Scientist: The target is the B3 domain-containing protein At2g33720-like from Rosoideae, or possibly one domain of it: MAETLLFPSLFASTREEQHLPCALNQAEHRGLDLGLSLGSIAYDPWIIKKKLTVSDLGELSRLLVPKSLTQKHVLRFMNKSLNERVHSSNGELVTVYDCDMKSKHELVFKYWPSSKSYVLQANWKKEFVNVRKLKEGDQIGLYWDARRSIFVFSLLKRAD

The starting design is a minibinder of 63 residues: MSAREYYDMLLQMIAKEFGKEVGLKAINRVDELDLSDFDEMSEEELQKVLNVLDEVVKEAENQ

A model of the two together, with the target as the first chain:
């Protein structure tokens, strides 16, 4: 087994220097129990899946994530102060790891009451839409890695 | 067309015509209004939303 995966606390300071594959991030998200079952269980970590709309590709430069999914799968793993900043007028700067490109990005994570949704905004258009040539109907996956306090992103399926 | 759909359409038009920063300004001002849910919003509350969007557009046209 890889040293990075077997001893996460021992290698926490070197995690950024070793880009983990999406499957290993899934195992780390599930904790110690899941390490023993990786070889025998098909696991889909993309708890949040979204088909991109025209507005997700527009000039507002933001990805809309539904409120209920975000509360259930992201916010309940955030401490009180982080949660408060996400709901503040400025939002919170978060890392979004593009698992396909093995690249780190910084976006603003914020609640938009008028949309009943959370958003990942700021450079979303430049760093994801334009770089990945995303289009309407493309399906993306997203999950929160609570140990690392980052989002993990993947393009799961291209629209026809 | 629901009020939410109408609002989203207007935001897309504002962002397309005046750019991202004006669109985000519009969203922020609407979110400051402390309104009911769009699906339950009164006619008076909707008029407040439309007034805010109009103010943002007028400001942008004078830029």
């Amino acid at each position: 087994m890889a040293e990075t995966l077997l001893f996460p606390s021992l290698f926490a300071s070197t995690r950024e220097e070793q880009h983990l594959p999406c499957a290993l991030n899934q195992a780390e998200h599930r904790g110690l129990d899941l390490g023993l079952s990786l070889g025998s269980i098909a696991y889909d970590p993309w708890i949040i899946k979204k088909k991109l709309t025209v507005s997700d590709l527009g000039e507002l430069s933001r990805l809309l994530v539904p409120k209920s999914l975000t509360q259930k799968h992201v916010l309940r793993f955030m401490n009180k102060s982080l949660n408060e900043r996400v709901h503040s007028s400025n939002g919170e700067l978060v890392t979004v790891y593009d698992c396909d490109m093995k690249s780190k990005h910084e976006l603003v994570f914020k609640y938009w009451p008028s949309s009943k949704s959370y958003v990942l905004q700021a450079n979303w258009k430049k760093e994801f839409v334009n770089v990945r040539k995303l289009k309407e109907g493309d399906q993306i996956g997203l999950y929160w890695d609570a140990r690392r306090s980052i989002f993990v992103f993947s393009l799961l399926k291209r629209a026809d | 067309m629901s009020a939410r759909e109408y609002y989203d359409m207007l935001l897309q038009m504002i962002a397309k015509e005046f750019g991202k920063e004006v669109g985000l300004k519009a969203i922020n001002r609407v979110d400051e209004l402390d309104l009911s849910d769009f699906d339950e919003m009164s006619e008076e509350e909707l008029q407040k939303v439309l007034n805010v969007l109009d103010e943002v557009v007028k400001e942008a046209e004078n830029q």

What does the site look like?

Colleague: One stretch of the target supplies Ser55, the loop from Gly58 to Ser61, and Arg62. Another runs from Lys110 and Trp112 through helical Pro113, Ser114 and Ser115 to Lys116. Ser89, Gln121 and Ala122 complete the site. Every structure and outcome we discuss is computed rather than measured.

Scientist: We compare each mutant with the parent, the best design so far. The first parent has no reliable pose, so its contacts are unknown. What happens to binding with leucine 24 to isoleucine and aspartate 31 to asparagine, both in the binder's second helix?

Colleague: Predicted binding deteriorates. The mutant has no reliable pose either, so contacts cannot say why.

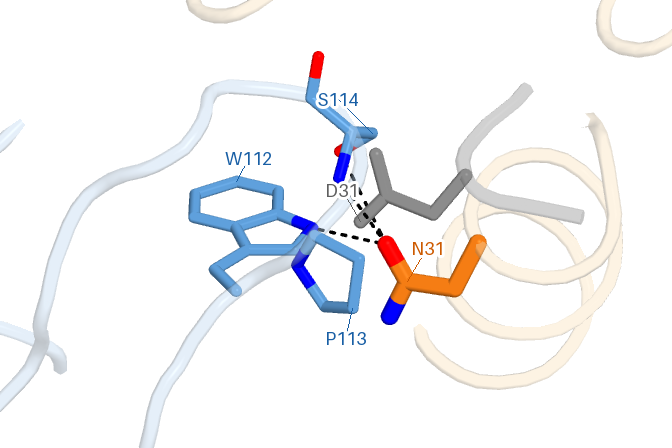
Aspartate 31 to asparagine is shown with target Trp112, Pro113 and Ser114, with the old side chain gray, the new one orange and target residues blue. These views use one predicted model apiece and draw its polar contacts as dashes; some don't hold up in repeat predictions, and the text doesn't count them.

Scientist: In the same helix, is glycine 23 to isoleucine with leucine 24 to tryptophan bad news for binding?

Colleague: Yes, the prediction is worse. Both add hydrophobic bulk, but the binder still finds no definite position.

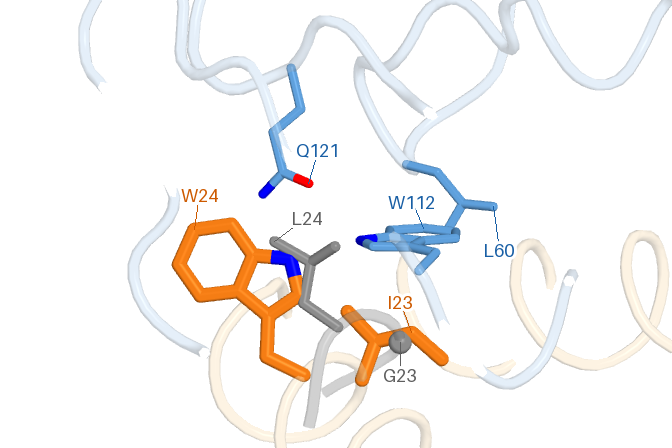
Glycine 23 to isoleucine and leucine 24 to tryptophan appear with target Leu60, Trp112 and Gln121.

Scientist: What is the impact on binding strength of glutamine 12 to lysine, in the first helix, with leucine 24 to phenylalanine?

Colleague: Computed strength decreases. The placement remains uncertain, and I cannot separate the added charge from the added ring.

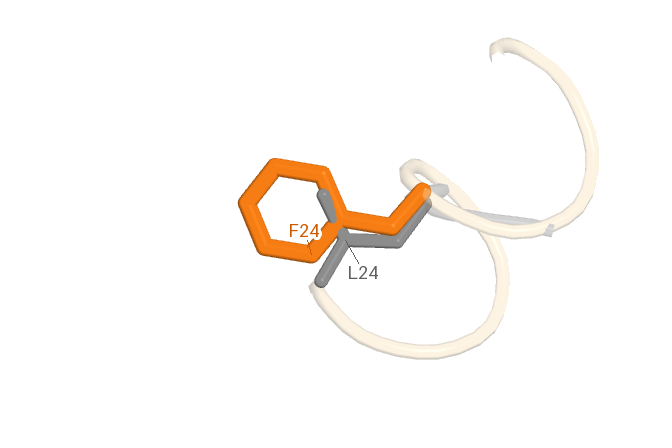
Leucine 24 to phenylalanine is shown with the old binder laid onto the new pose and no target residue near enough to draw.

Scientist: Would arginine 4 to lysine, early in the first helix, bind less well than the parent?

Colleague: Yes, it is expected to bind less well. The positive charge remains, and there is no dependable interface to explain the difference.

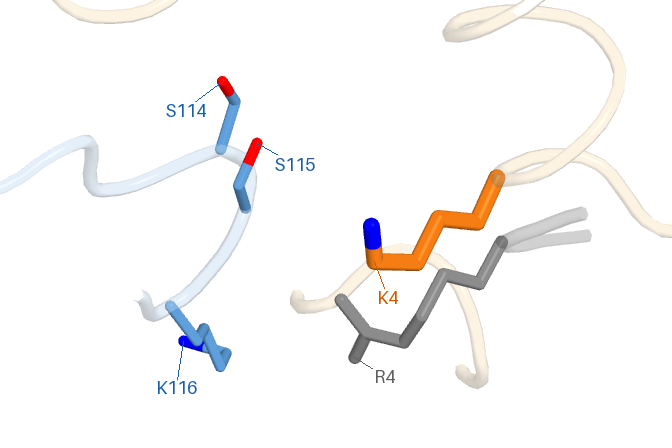
Arginine 4 to lysine appears with target Ser114, Ser115 and Lys116.

Scientist: Help me understand how lysine 20 to threonine and isoleucine 27 to valine, in the second helix, affect recognition.

Colleague: Predicted recognition improves greatly, and this mutant becomes the parent. It has a definite pose, in which Thr20 hydrogen-bonds to the backbone of target Glu59 and rests against Leu60, while Val27 lies against target Trp112. The smaller side chains may let the helix approach more closely, though neither can take the credit alone.

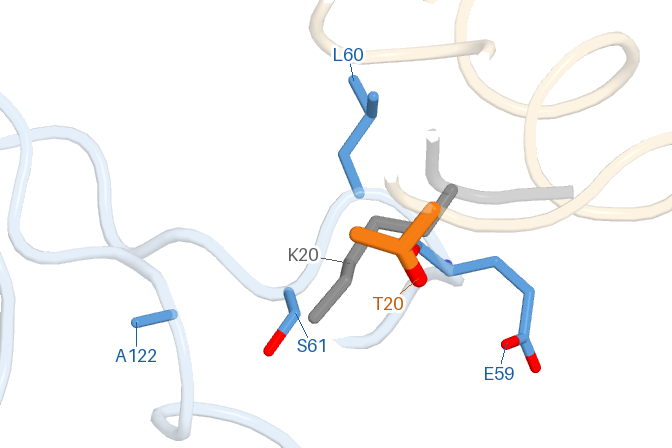
Lysine 20 to threonine appears with target Glu59, Leu60, Ser61 and Ala122.

Scientist: Binder Arg4 now hydrogen-bonds to the backbone of target Ser114 and Ser115. Binder Asp31 touches target Pro113 and Ser114, bonding to that serine's backbone and side chain. What happens with arginine 4 to lysine plus aspartate 31 to glutamate?

Colleague: Modelled binding improves greatly, and both are carried forward. Lys4 keeps only the Ser114 bond. Glu31 keeps the aspartate's contacts and also reaches target Trp112, plausibly through its extra methylene group. Elsewhere, binder Thr20 meets target Ser61, and target Lys116 gains a salt bridge with binder Asp39 while losing its packing with Asp37. Binder Asp8 loses its links to target Ser55 and Arg62. Lys4 alone is unfavorable in the starting design, which hints that Glu31 is the useful change, but the backgrounds differ.

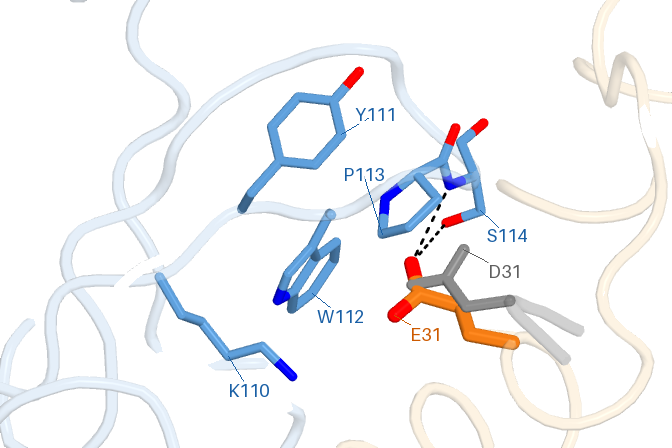
Aspartate 31 to glutamate appears with target Lys110, Tyr111, Trp112, Pro113 and Ser114.

Scientist: Binder Leu24 sits against target Trp112 and Gln121. Is leucine 24 to histidine bad news?

Colleague: Yes, predicted binding is weaker. His24 keeps both contacts, touches target Leu60 and hydrogen-bonds to its backbone, so the contacts alone don't explain it. Perhaps that bond fails to repay the cost of burying a polar ring.

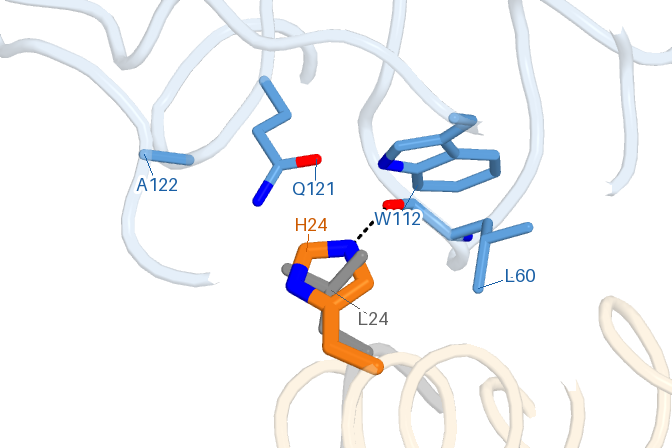
Leucine 24 to histidine appears with target Leu60, Trp112, Gln121 and Ala122.

Scientist: Starting from that same leucine against target Trp112 and Gln121, what is the impact of leucine 24 to tyrosine?

Colleague: Computed binding strength increases, making this the parent. Tyr24 nestles against target Leu60, Trp112, Gln121 and Ala122, and hydrogen-bonds to the backbone of Leu60, Ser61 and Ala122. Its ring probably fills the space while its hydroxyl reaches backbone groups that histidine cannot. Binder Asp8 regains its salt bridge with target Arg62, and binder Gln12 gains contact with target Gly58 and a bond to the Glu59 backbone. Binder Thr20 gives up its own Glu59 bond and its Ser61 contact.

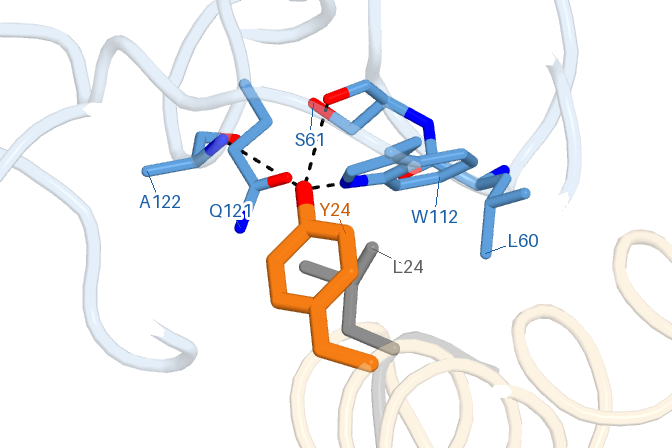
Leucine 24 to tyrosine appears with target Leu60, Ser61, Trp112, Gln121 and Ala122.

Scientist: In this parent, Asp37 in a binder loop forms a salt bridge with target Lys116. Would aspartate 37 to asparagine bind less well?

Colleague: Yes, far less well in the prediction, and the pose becomes uncertain. Asparagine is similar in size but neutral, which suggests that the negative charge matters here.

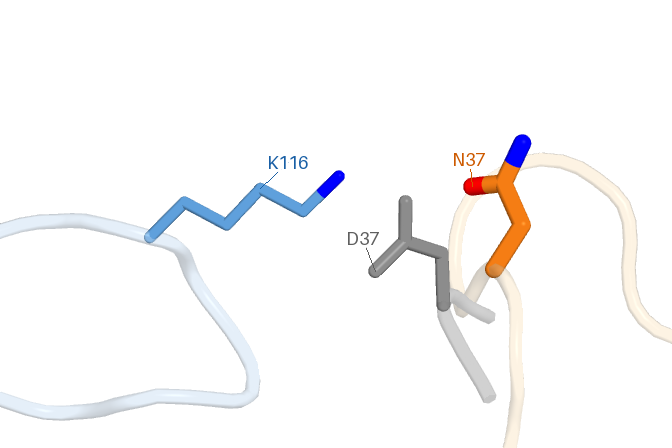
Aspartate 37 to asparagine appears with target Lys116.

Scientist: Binder Tyr24 bonds to the target backbone, and Glu31 lies along target Trp112, Pro113 and Ser114. How do tyrosine 24 to phenylalanine and glutamate 31 to glutamine affect recognition?

Colleague: Modelled recognition suffers badly. Phe24 still touches target Leu60, Gln121 and Ala122, but loses the backbone bonds and the Trp112 contact. Gln31 preserves the glutamate's contacts, and binder Asp8 gains a hydrogen bond to target Ser55. The missing hydroxyl is a plausible cause, although a charge disappears too.

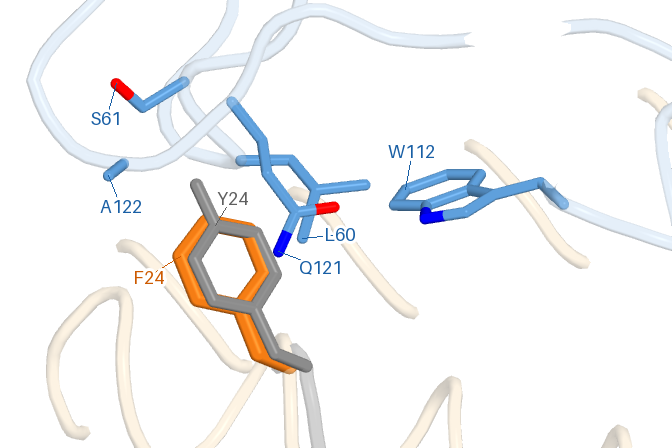
Tyrosine 24 to phenylalanine appears with target Leu60, Ser61, Trp112, Gln121 and Ala122.

Scientist: What happens with tyrosine 24 to phenylalanine alone, given the tyrosine's bonds to target Leu60, Ser61 and Ala122?

Colleague: Binding is expected to deteriorate sharply, and no reliable pose remains. Only the hydroxyl is removed, so its hydrogen bonds probably anchor the binder. The contacts don't explain why the previous double mutant keeps a pose.

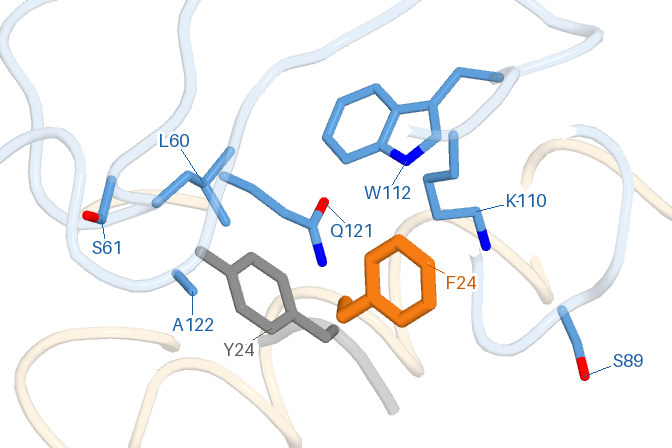
Tyrosine 24 to phenylalanine appears with target Leu60, Ser61, Ser89, Lys110, Trp112, Gln121 and Ala122.

Scientist: Ala15, in the binder's first helix, touches target Glu59 and Leu60, while Asp37 pairs with target Lys116. Is alanine 15 to isoleucine with aspartate 37 to histidine bad news?

Colleague: Yes, very bad news for predicted binding, and the placement is unclear. Isoleucine may crowd the target loop, but losing the charge at 37 could be enough, as the asparagine mutant suggests.

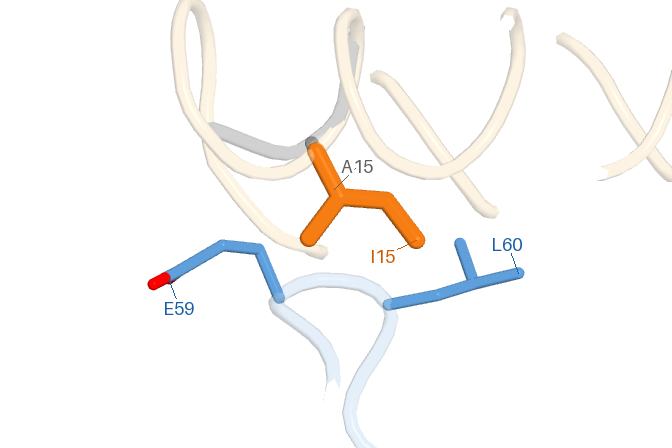
Alanine 15 to isoleucine appears with target Glu59 and Leu60, the mutant laid onto the parent's pose.

Scientist: Take binder Tyr24, with its backbone bonds, and Asp37, with its salt bridge. What is the impact of tyrosine 24 to methionine plus aspartate 37 to asparagine?

Colleague: Computed binding strength falls steeply, with no trustworthy pose. Methionine has no hydroxyl and asparagine no charge, so both polar attachments are probably compromised.

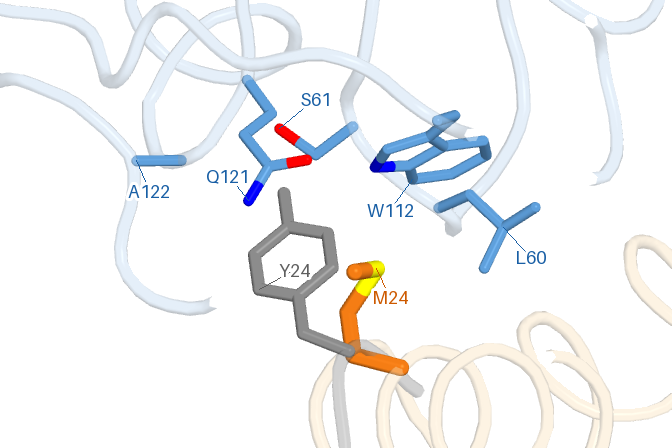
Tyrosine 24 to methionine appears with target Leu60, Ser61, Trp112, Gln121 and Ala122.

Scientist: Binder Gln12 hydrogen-bonds to the backbone of target Ser55, Glu59 and Leu60, and rests on Gly58 and Leu60. Would glutamine 12 to arginine bind less well than the parent?

Colleague: Yes, it is predicted to bind much less well, and it has no settled position. Glutamine's amide both donates and accepts hydrogen bonds. Arginine's longer, charged side chain only donates, so it likely fits this loop poorly.

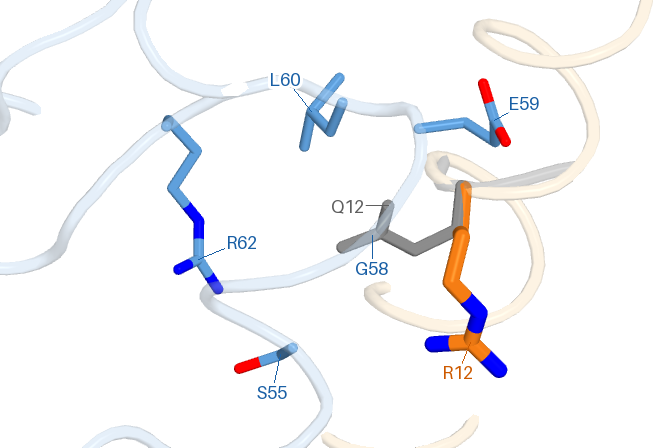
Glutamine 12 to arginine appears with target Ser55, Gly58, Glu59, Leu60 and Arg62, the mutant laid onto the parent's pose.

Scientist: Ala3, in the binder's first helix, has no lasting target contact, whereas Tyr24 sits among target Leu60, Trp112 and Ala122. How do alanine 3 to lysine and tyrosine 24 to leucine affect recognition?

Colleague: Predicted recognition suffers greatly, and the pose is no longer defined. Leucine cannot make the hydroxyl's bonds. Still, the earlier parent with Leu24 holds a pose and differs from this mutant only at position 3, so Lys3 may also do harm.

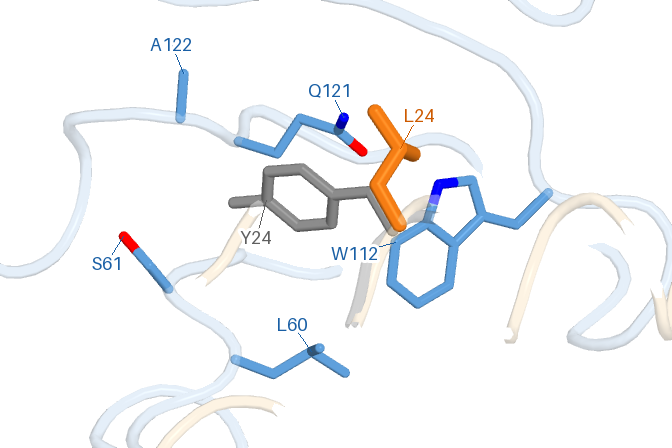
Tyrosine 24 to leucine appears with target Leu60, Ser61, Trp112, Gln121 and Ala122, the mutant laid onto the parent's pose.

Scientist: The binder's Tyr7, in the first helix, and Phe38, in a loop, each just graze target Ser114. What happens with tyrosine 7 to isoleucine and phenylalanine 38 to tryptophan?

Colleague: Modelled binding deteriorates severely. Ile7 makes no consistent contact, while Trp38 leans on target Ser114. Binder Asp8 gains a bond to target Ser55, and binder Asn28 loses its bond to target Lys110. These shifts hardly explain so large a drop. The original rings might support the binder's own fold.

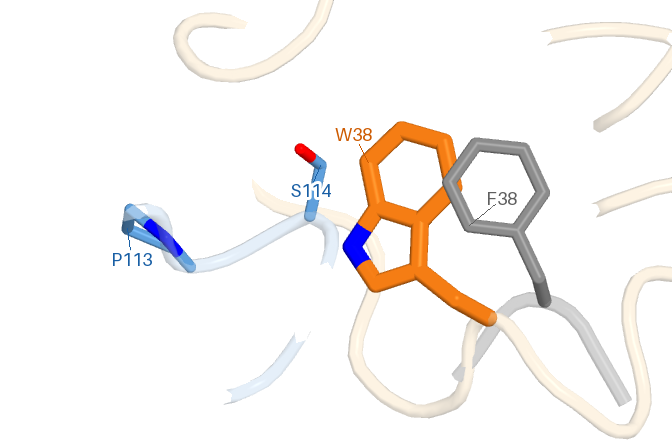
Phenylalanine 38 to tryptophan appears with target Pro113 and Ser114.

Scientist: With binder Tyr7 brushing target Ser114 and Tyr24 bonded to the target backbone, is tyrosine 7 to phenylalanine plus tyrosine 24 to phenylalanine bad news?

Colleague: Yes, expected binding is far weaker, with no dependable pose. Phe24 does that by itself, so we learn little about position 7.

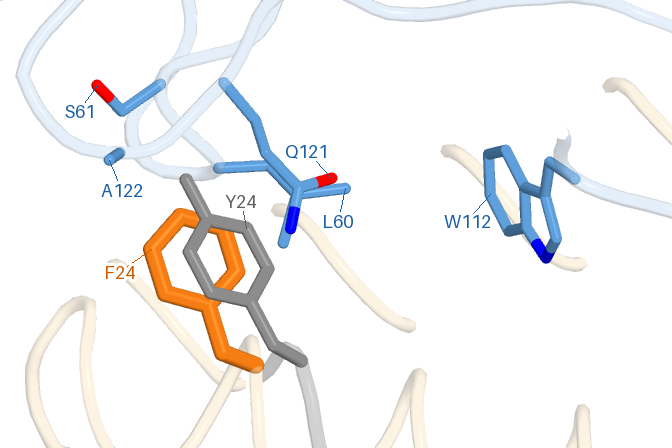
Tyrosine 24 to phenylalanine is drawn with target Leu60, Ser61, Trp112, Gln121 and Ala122.

Scientist: Binder Gln12 bonds to the backbone around target Glu59, and Val27 touches target Trp112. What is the impact of glutamine 12 to glutamate with valine 27 to proline?

Colleague: Predicted strength decreases greatly, and the binder cannot be placed reliably. Glutamate loses the amide's hydrogen-bond donor and may repel target Glu59, while proline tends to disrupt a helix. Either could be responsible.

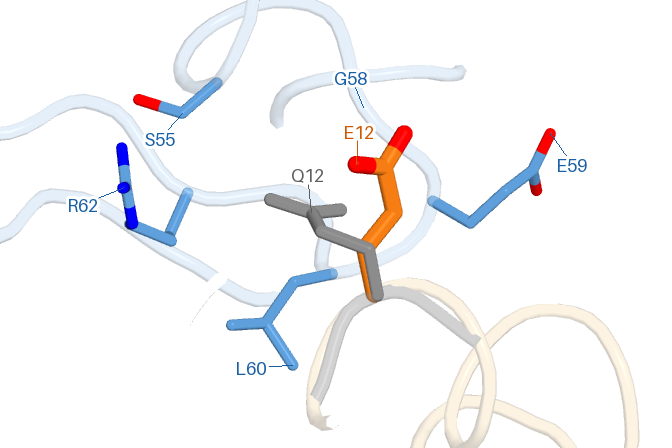
Glutamine 12 to glutamate appears with target Ser55, Gly58, Glu59, Leu60 and Arg62, the mutant laid onto the parent's pose.

Scientist: Which design is best overall?

Colleague: The one carrying arginine 4 to lysine, lysine 20 to threonine, leucine 24 to tyrosine, isoleucine 27 to valine and aspartate 31 to glutamate. Its interface is modelled with confidence, and its predicted binding is far better than the starting design's.

Its sequence is: MSAKEYYDMLLQMIAKEFGTEVGYKAVNRVEELDLSDFDEMSEEELQKVLNVLDEVVKEAENQ

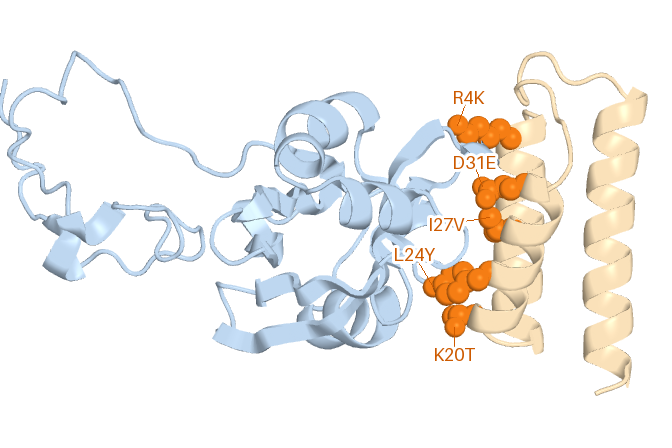
The whole final complex is shown with the target pale blue, the binder pale orange and side chains that differ from the start as orange spheres.

Scientist: What does this target want from a binder?

Colleague: The predictions favor hydrogen bonds to the target's backbone, supported by packing around its Leu60 and Trp112. Single replacements make the clearest case for three binder residues: tyrosine at 24, offering both ring and hydroxyl, glutamine at 12, offering an amide to the target loop, and negatively charged aspartate at 37, facing target Lys116.

They also favor compact threonine at 20 and valine at 27, and glutamate at 31 beside target Ser114, though that evidence comes from paired replacements. Binder Leu11, Ala15 and Lys16 cover target Glu59 and Leu60, Asp8 pairs with target Arg62, and Asn28 bonds to target Lys110, but none of these is tested alone.

The predictions argue against removing the hydroxyl at 24, neutralizing 37 or putting arginine at 12. More tentatively, they disfavor proline in the second helix and replacing binder Tyr7 and Phe38 together, however light their contact with the target.